The target was an M67 family peptidase from an Anaerolineae bacterium, possibly just one domain of the protein. Its site spanned two helical stretches and the neighbouring loops and strands, and the binder was an antibody Fv.

Target: MRSSRGIAVLIAEEKLEAIFEHARKAYPHECLGFLVGRFSGEGEVKDVRPARNLMEGTHDRYEMDPQDYLRLEEEIAGSGLEIVGFYHSHPDGQPCPSSFDLERAWEEYFYLIVSVRGGEEVEARLWRMERGGGGFREEEMNVGQS

Starting Fv: VH: EVQLQESGPSLVKPSQTLSLTCSVTGDSITNHDWSWIRKFPGNKLEYMGYISFPGRTGYHPSLKSRISITRDTSKNQHYLQLSSVTTEDTATYYCANLYNGYWGEGTLVTVSA VL: DIVLTQSPATLSVTPGDSVSLSCRASQSVFELLHWYQQKSHESPRLLIKYASTLESGIPSRFSGSGSGTDFTLSINSVETEDFGMYFCQQRLNQRWTFGGGTKLEIK

Every structure and binding outcome here was computed, with nothing measured at the bench. H: and L: mark heavy- and light-chain residues, numbered sequentially along each chain, and unprefixed residues belong to the target. Each mutant was made from and compared with the template, the best design up to that point.

The first mutant was H:P54D/L:R91K/L:Q94N. H:P54 had rested against Y69 and W106, L:R91 had formed a salt bridge with E103, and L:Q94 had hydrogen-bonded to the A105 backbone. It was predicted to bind far less avidly than the template, and no reliable pose emerged. Aspartate is costly to bury against aromatic rings, and lysine lacks arginine's reach, so either could have contributed.

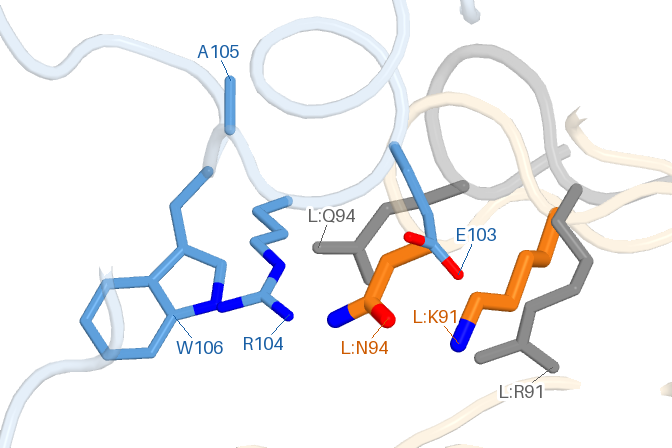
L:Q94N and L:R91K overlaid on the template pose near E103, R104, A105 and W106, with old side chains gray, new ones orange and target residues blue. The close-ups each come from a single predicted structure, whose polar contacts are dashed; some don't hold up in repeat predictions, and the text doesn't count them.

L:F30I/L:E31L changed adjacent CDR-L1 residues: L:F30 had contacted S99 and L102, and L:E31 had hydrogen-bonded to S99. With these mutations, the binder was expected to bind much worse. Its placement was uncertain, but leucine's side chain cannot accept a hydrogen bond, and isoleucine offers less flat surface than a ring.

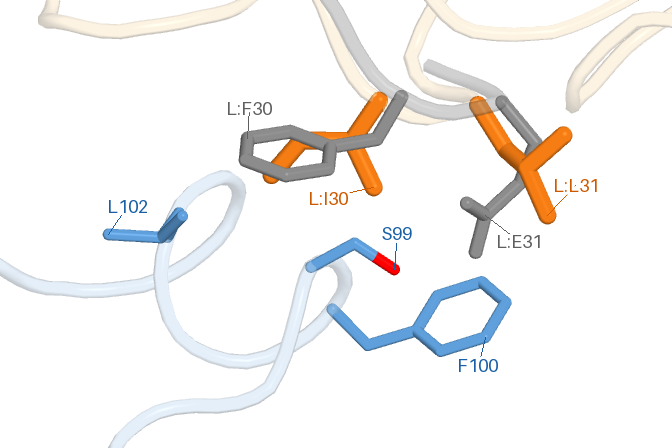
L:F30I and L:E31L overlaid on the template pose near S99, F100 and L102.

L:E31Y/L:N93T replaced the same S99 partner along with L:N93, which had touched G133 and made a backbone-to-backbone hydrogen bond with L102. In the computational screen, this was predicted to weaken binding greatly, leaving no dependable pose. Backbone bonds depend on loop shape, which a beta-branched threonine might have disturbed, while tyrosine may have fitted poorly beside S99.

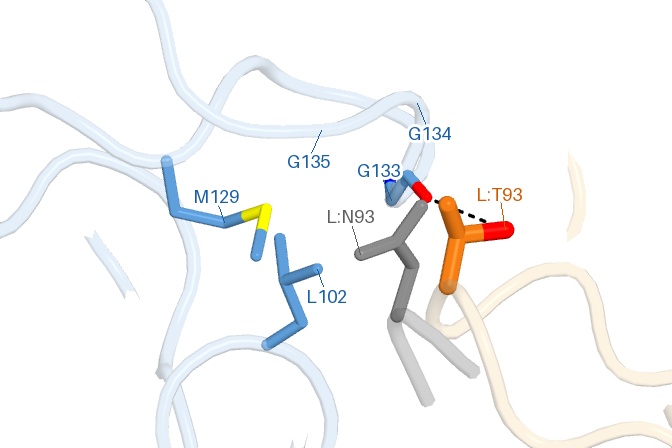
L:N93T with target L102, M129 and G133 to G135.

Next came H:S52V/H:F53K/L:R95Y. H:S52 had touched W106, H:F53 had nestled among M64, P66, Y69, L70 and W106, and L:R95 had lain along G132 and G133. According to the prediction, the binder became far worse at holding the target and could not be placed reliably. Putting a charged lysine into that hydrophobic patch was the likeliest cause, though it was not tested alone.

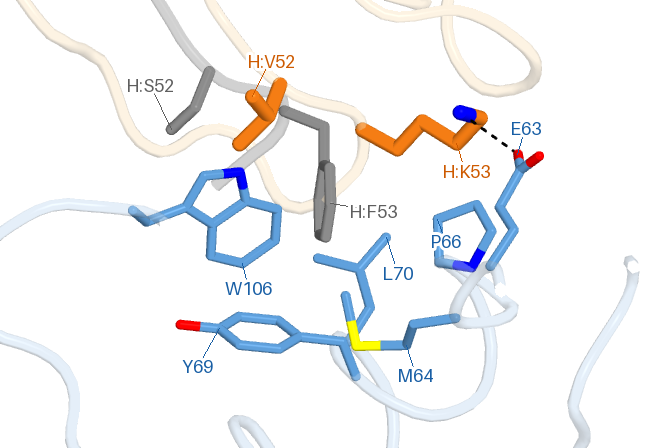
H:F53K and H:S52V with target M64, P66, Y69, L70 and W106.

In H:T30H/L:E31L/L:Y50W, the outgoing residues had contacted L70 (H:T30), S99 (L:E31), and F100 and E103 (L:Y50, whose link to E103 included a hydrogen bond). The mutant was predicted to bind much less avidly. Without a trustworthy pose, I could only suspect the missing acceptor for S99 or crowding by the larger rings.

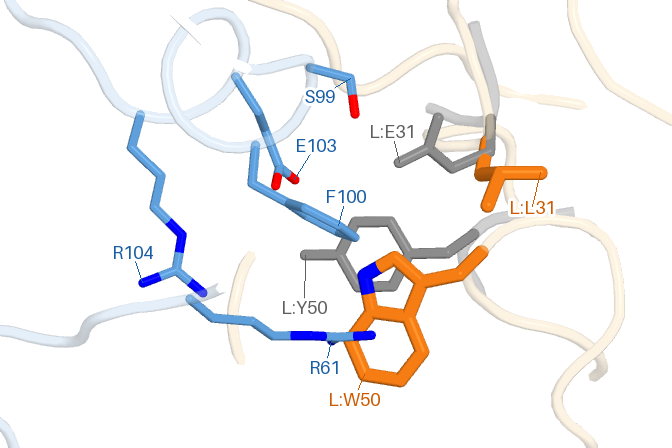
L:Y50W and L:E31L overlaid on the template pose near R61, S99, F100, E103 and R104.

L:Y50N/L:R91K/L:N93H altered the hydrogen-bond and salt-bridge partners of E103, plus the residue paired with the L102 backbone. Binding was expected to be worse. The Fv shifted position, none of the new residues kept a consistent contact, and H:S52 and H:R56 came away from W106 and Y109. The light chain's grip around E103 may therefore have helped position the whole Fv.

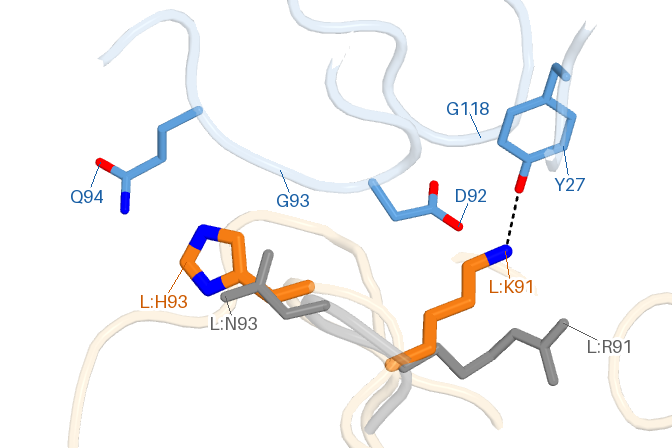
L:N93H and L:R91K in superposed designs, with target Y27, D92, G93, Q94 and G118.

L:L32G/L:N93L/L:R95T removed a leucine lying against S99 and E103, and both CDR-L3 residues that touched G133. The screen predicted a large loss of binding, with no convincing pose. Glycine probably left a gap, and the other mutations may have spoiled the fit to the glycine-rich loop.

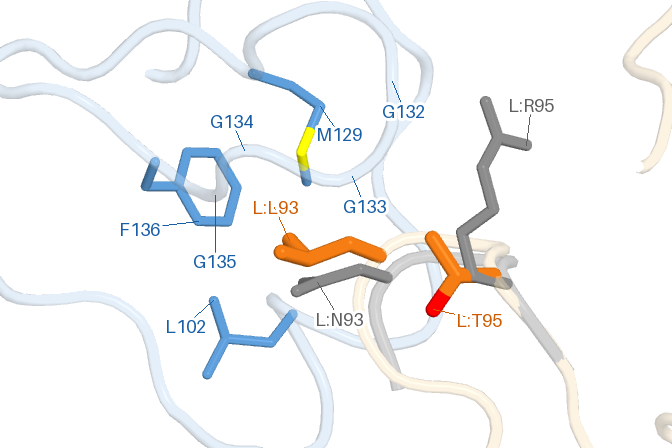
L:N93L and L:R95T with target L102, M129 and G132 to F136.

L:R91V/L:N93R again changed the residues that had engaged E103 and the L102 backbone. By the prediction, this binder was much worse at holding the target, and its pose was unresolved. Valine could not form the salt bridge, and an arginine two positions along apparently did not substitute.

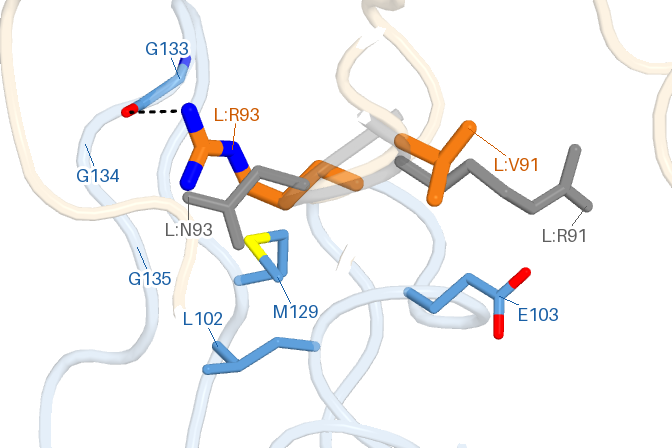
L:N93R and L:R91V with target L102, E103, M129 and G133 to G135.

H:P54F/H:R56K/L:Q94N replaced the proline beside Y69 and W106, an arginine hydrogen-bonded to Y109, and the glutamine bonded to the A105 backbone. This mutant was predicted to bind more avidly and became the template. H:F54 reached Y109 as well as Y69 and W106, H:K56 only grazed E107, and L:N94 kept the A105 bond. H:T30 also gained a backbone hydrogen bond with Q67, and H:Y50 met W106. A ring among the target's aromatics was a plausible benefit, and the contrast with the first mutant suggested that L:Q94N had not been the main problem there.

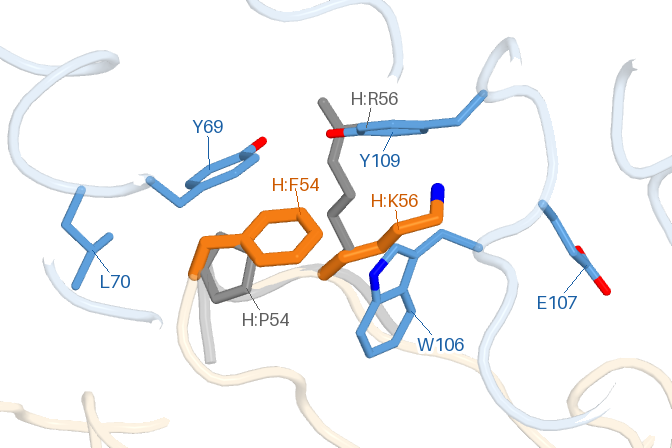
H:P54F and H:R56K with target Y69, L70, W106, E107 and Y109.

H:Y50M/L:L32F/L:R95N changed that W106 contact, the leucine against S99 and E103, and an arginine now hydrogen-bonded to the G132 backbone. Binding was expected to get worse. L:F32 additionally reached F100, and L:N93 and L:N94 gained backbone bonds, but H:M50 and L:N95 fell out of regular contact and L:R91 no longer lay snugly against E103. The losses apparently outweighed the gains.

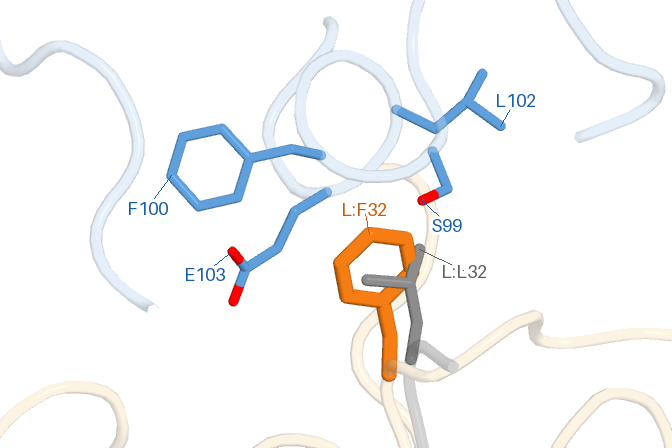
L:L32F with target S99, F100, L102 and E103.

H:F53T/L:L32K swapped the ring in the M64/P66/Y69/L70/W106 patch and the leucine beside S99 and E103. The screen predicted sharply weaker binding and gave no reliable pose. Threonine was probably too small to fill the patch, and any attraction between lysine and E103 did not rescue the mutant.

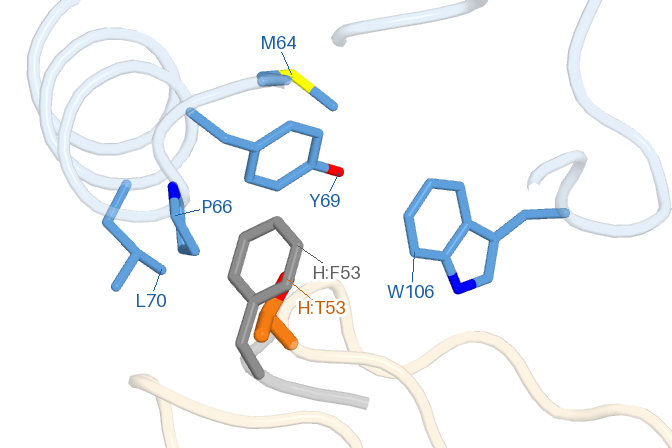
H:F53T with target M64, P66, Y69, L70 and W106.

H:T30H/H:F53Y/H:F54L replaced the threonine that bonded to Q67 and touched L70, plus both phenylalanines lying against Y69 and W106. According to the prediction, the binder held the target far worse. With the pose uncertain, lost Q67 bonding and a hydroxyl pushed into the hydrophobic patch were only candidate explanations.

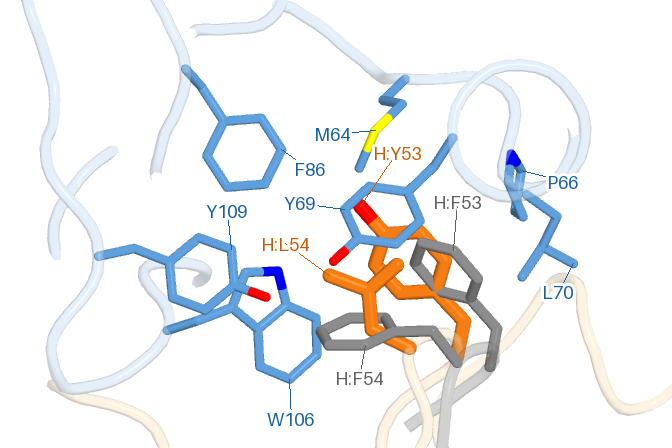
H:F53Y and H:F54L overlaid on the template pose near M64, P66, Y69, L70, W106 and Y109.

L:L32F/L:N93D revisited the S99/E103 leucine and the asparagine, which here bonded to the L102 and G133 backbones and touched M129 and G135. The mutant was predicted to bind much less avidly. L:F32 kept the leucine's contacts, but L:D93 retained only a touch on G133, and the L:E31–S99 bond and L:R91–E103 salt bridge disappeared. Aspartate lacks asparagine's side-chain donor, which might explain part of this, although the bulkier L:F32 could also have displaced its neighbours.

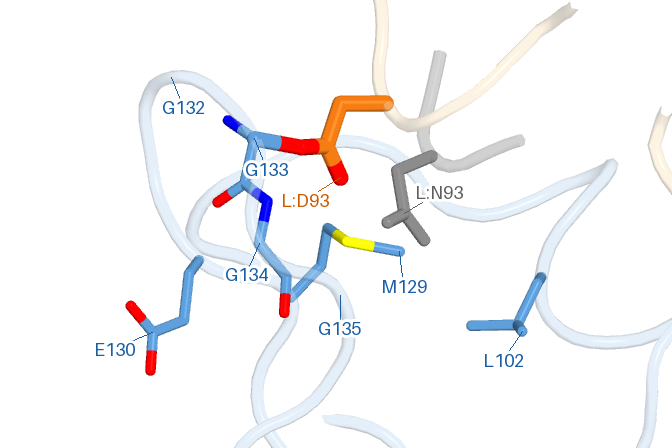
L:N93D with target L102, M129, E130 and G132 to G135.

H:Y99D/L:Y50H exchanged two tyrosines flanking E103. H:Y99 had leaned on it and bonded to its backbone, while L:Y50 had bonded to it and also touched F100. Binding was expected to improve, so this became the template. H:D99 formed a salt bridge with R104, and L:H50 preserved the tyrosine's contacts. The charge pairing may have helped, as may the more compact ring.

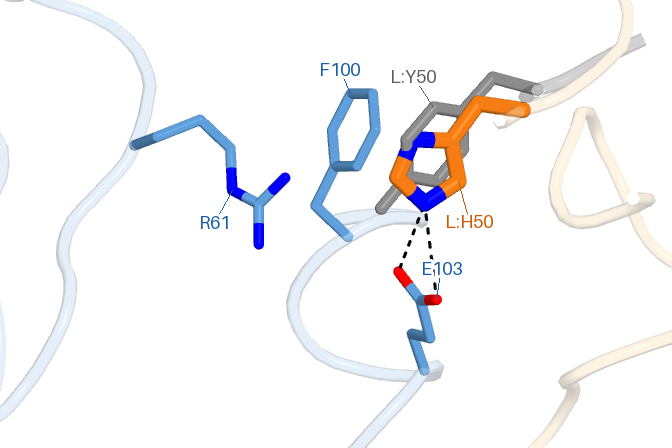
L:Y50H with target R61, F100 and E103.

H:G58S/H:L98Q/L:F30Y changed two residues without persistent target contacts, and the ring against S99 and L102. The screen predicted stronger binding, and all three were carried forward. H:S58 hydrogen-bonded to E107, L:Y30 kept the old contacts, and H:Q98 stayed off the target. H:D33 gained a hydrogen bond to W106 and L:N94 touched R104, while H:S52 and H:K56 left W106 and H:K56 lost a bond to the E107 backbone. The new polar bonds plausibly helped, but the contacts revealed no role for H:Q98.

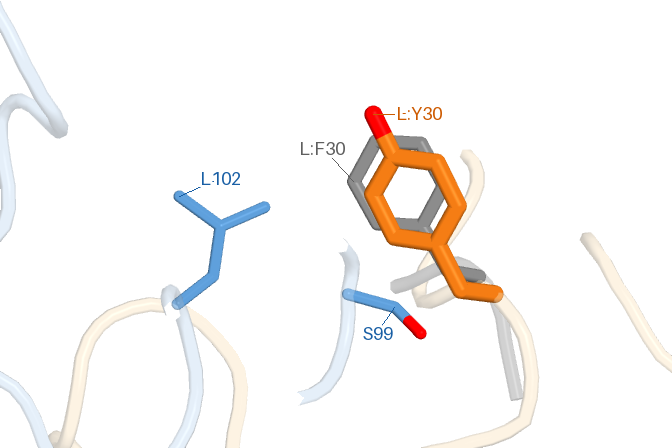
L:F30Y with target S99 and L102.

H:F54P/H:D99Y/L:E31D reverted the ring against Y69, W106 and Y109 and an aspartate that by now only brushed R104, and shortened the S99 partner. According to the prediction, the binder was about as good at holding the target, so the template stayed. H:P54 lost Y109, H:Y99 lay against R104 and bonded to its backbone, and L:D31 still bonded to S99. Other contacts traded off, with L:H34 gaining a bond to E103 and H:T30 losing its backbone bond with Q67. Neither H:F54 nor H:D99 appeared indispensable, though opposing effects could have cancelled.

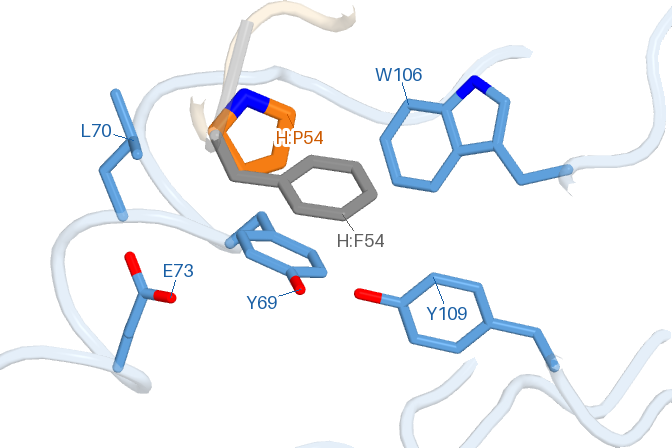
H:F54P with target Y69, L70, E73, W106 and Y109.

H:T30I/H:F53Y/L:L32Y replaced the threonine bonded to Q67, the phenylalanine in the hydrophobic patch, and the leucine against S99 and E103. This mutant was predicted to bind far less avidly. H:I30 kept only L70, and H:Y53 lost M64 and L70. L:Y32 added hydrogen bonds to S99 and the F100 backbone, but the H:N31–Q67 bond, L:H50's packing against E103 and the L:R91 salt bridge were lost. Extra bulk may have pried apart an already close fit.

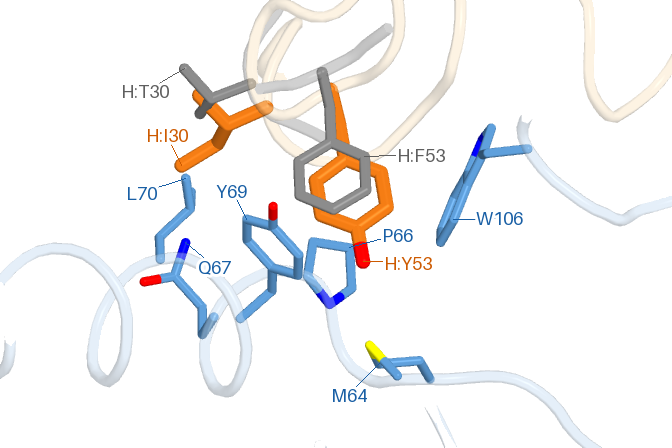
H:F53Y and H:T30I with target M64, P66, Q67, Y69, L70 and W106.

The best design overall carried H:P54F/H:R56K/H:G58S/H:L98Q/H:Y99D/L:F30Y/L:Y50H/L:Q94N. It had a confidently modelled interface and was predicted to bind far better than the starting Fv.

Final Fv: VH: EVQLQESGPSLVKPSQTLSLTCSVTGDSITNHDWSWIRKFPGNKLEYMGYISFFGKTSYHPSLKSRISITRDTSKNQHYLQLSSVTTEDTATYYCANQDNGYWGEGTLVTVSA VL: DIVLTQSPATLSVTPGDSVSLSCRASQSVYELLHWYQQKSHESPRLLIKHASTLESGIPSRFSGSGSGTDFTLSINSVETEDFGMYFCQQRLNNRWTFGGGTKLEIK

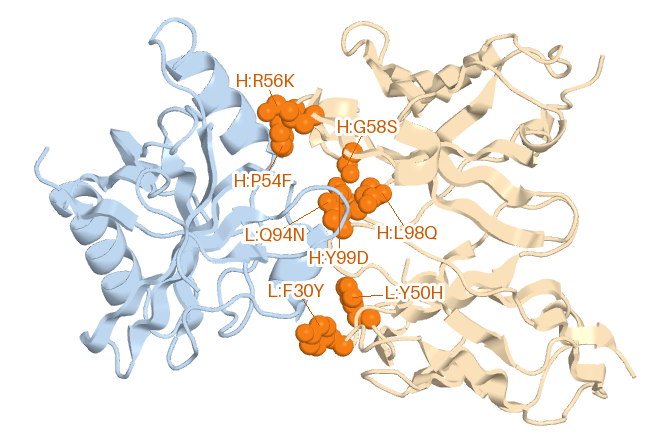
The final complex, with the target pale blue, the binder pale orange and side chains that differ from the start as orange spheres.

Since mutations always came in groups, the preferences at individual positions remained inferences. On the heavy chain, the predictions favored phenylalanine at H:53 in the patch around Y69 and W106, with further rings at H:50 and H:54, although proline was workable at H:54. Around that core they favored small hydrogen-bonding residues: H:T30 and H:N31 for Q67, H:D33 for W106 and H:S58 for E107.

On the light chain, they favored surrounding E103 with arginine at L:91, leucine at L:32 and a hydrogen-bonding ring such as histidine at L:50. S99 suited an aromatic at L:30 and an acidic residue at L:31. CDR-L3 did best with L:N93 and L:N94 bonding to the target backbone between L102 and A105, and L:R95 beside G132, where it ended up salt-bridged to E107.

The changes to avoid, going by these predictions, were polar or charged groups at H:53 (even tyrosine's hydroxyl), non-acidic residues at L:31, and replacements of H:T30, L:L32, L:R91, L:N93 or L:R95. Every mutant containing one of these was predicted to bind worse, even when it added new contacts.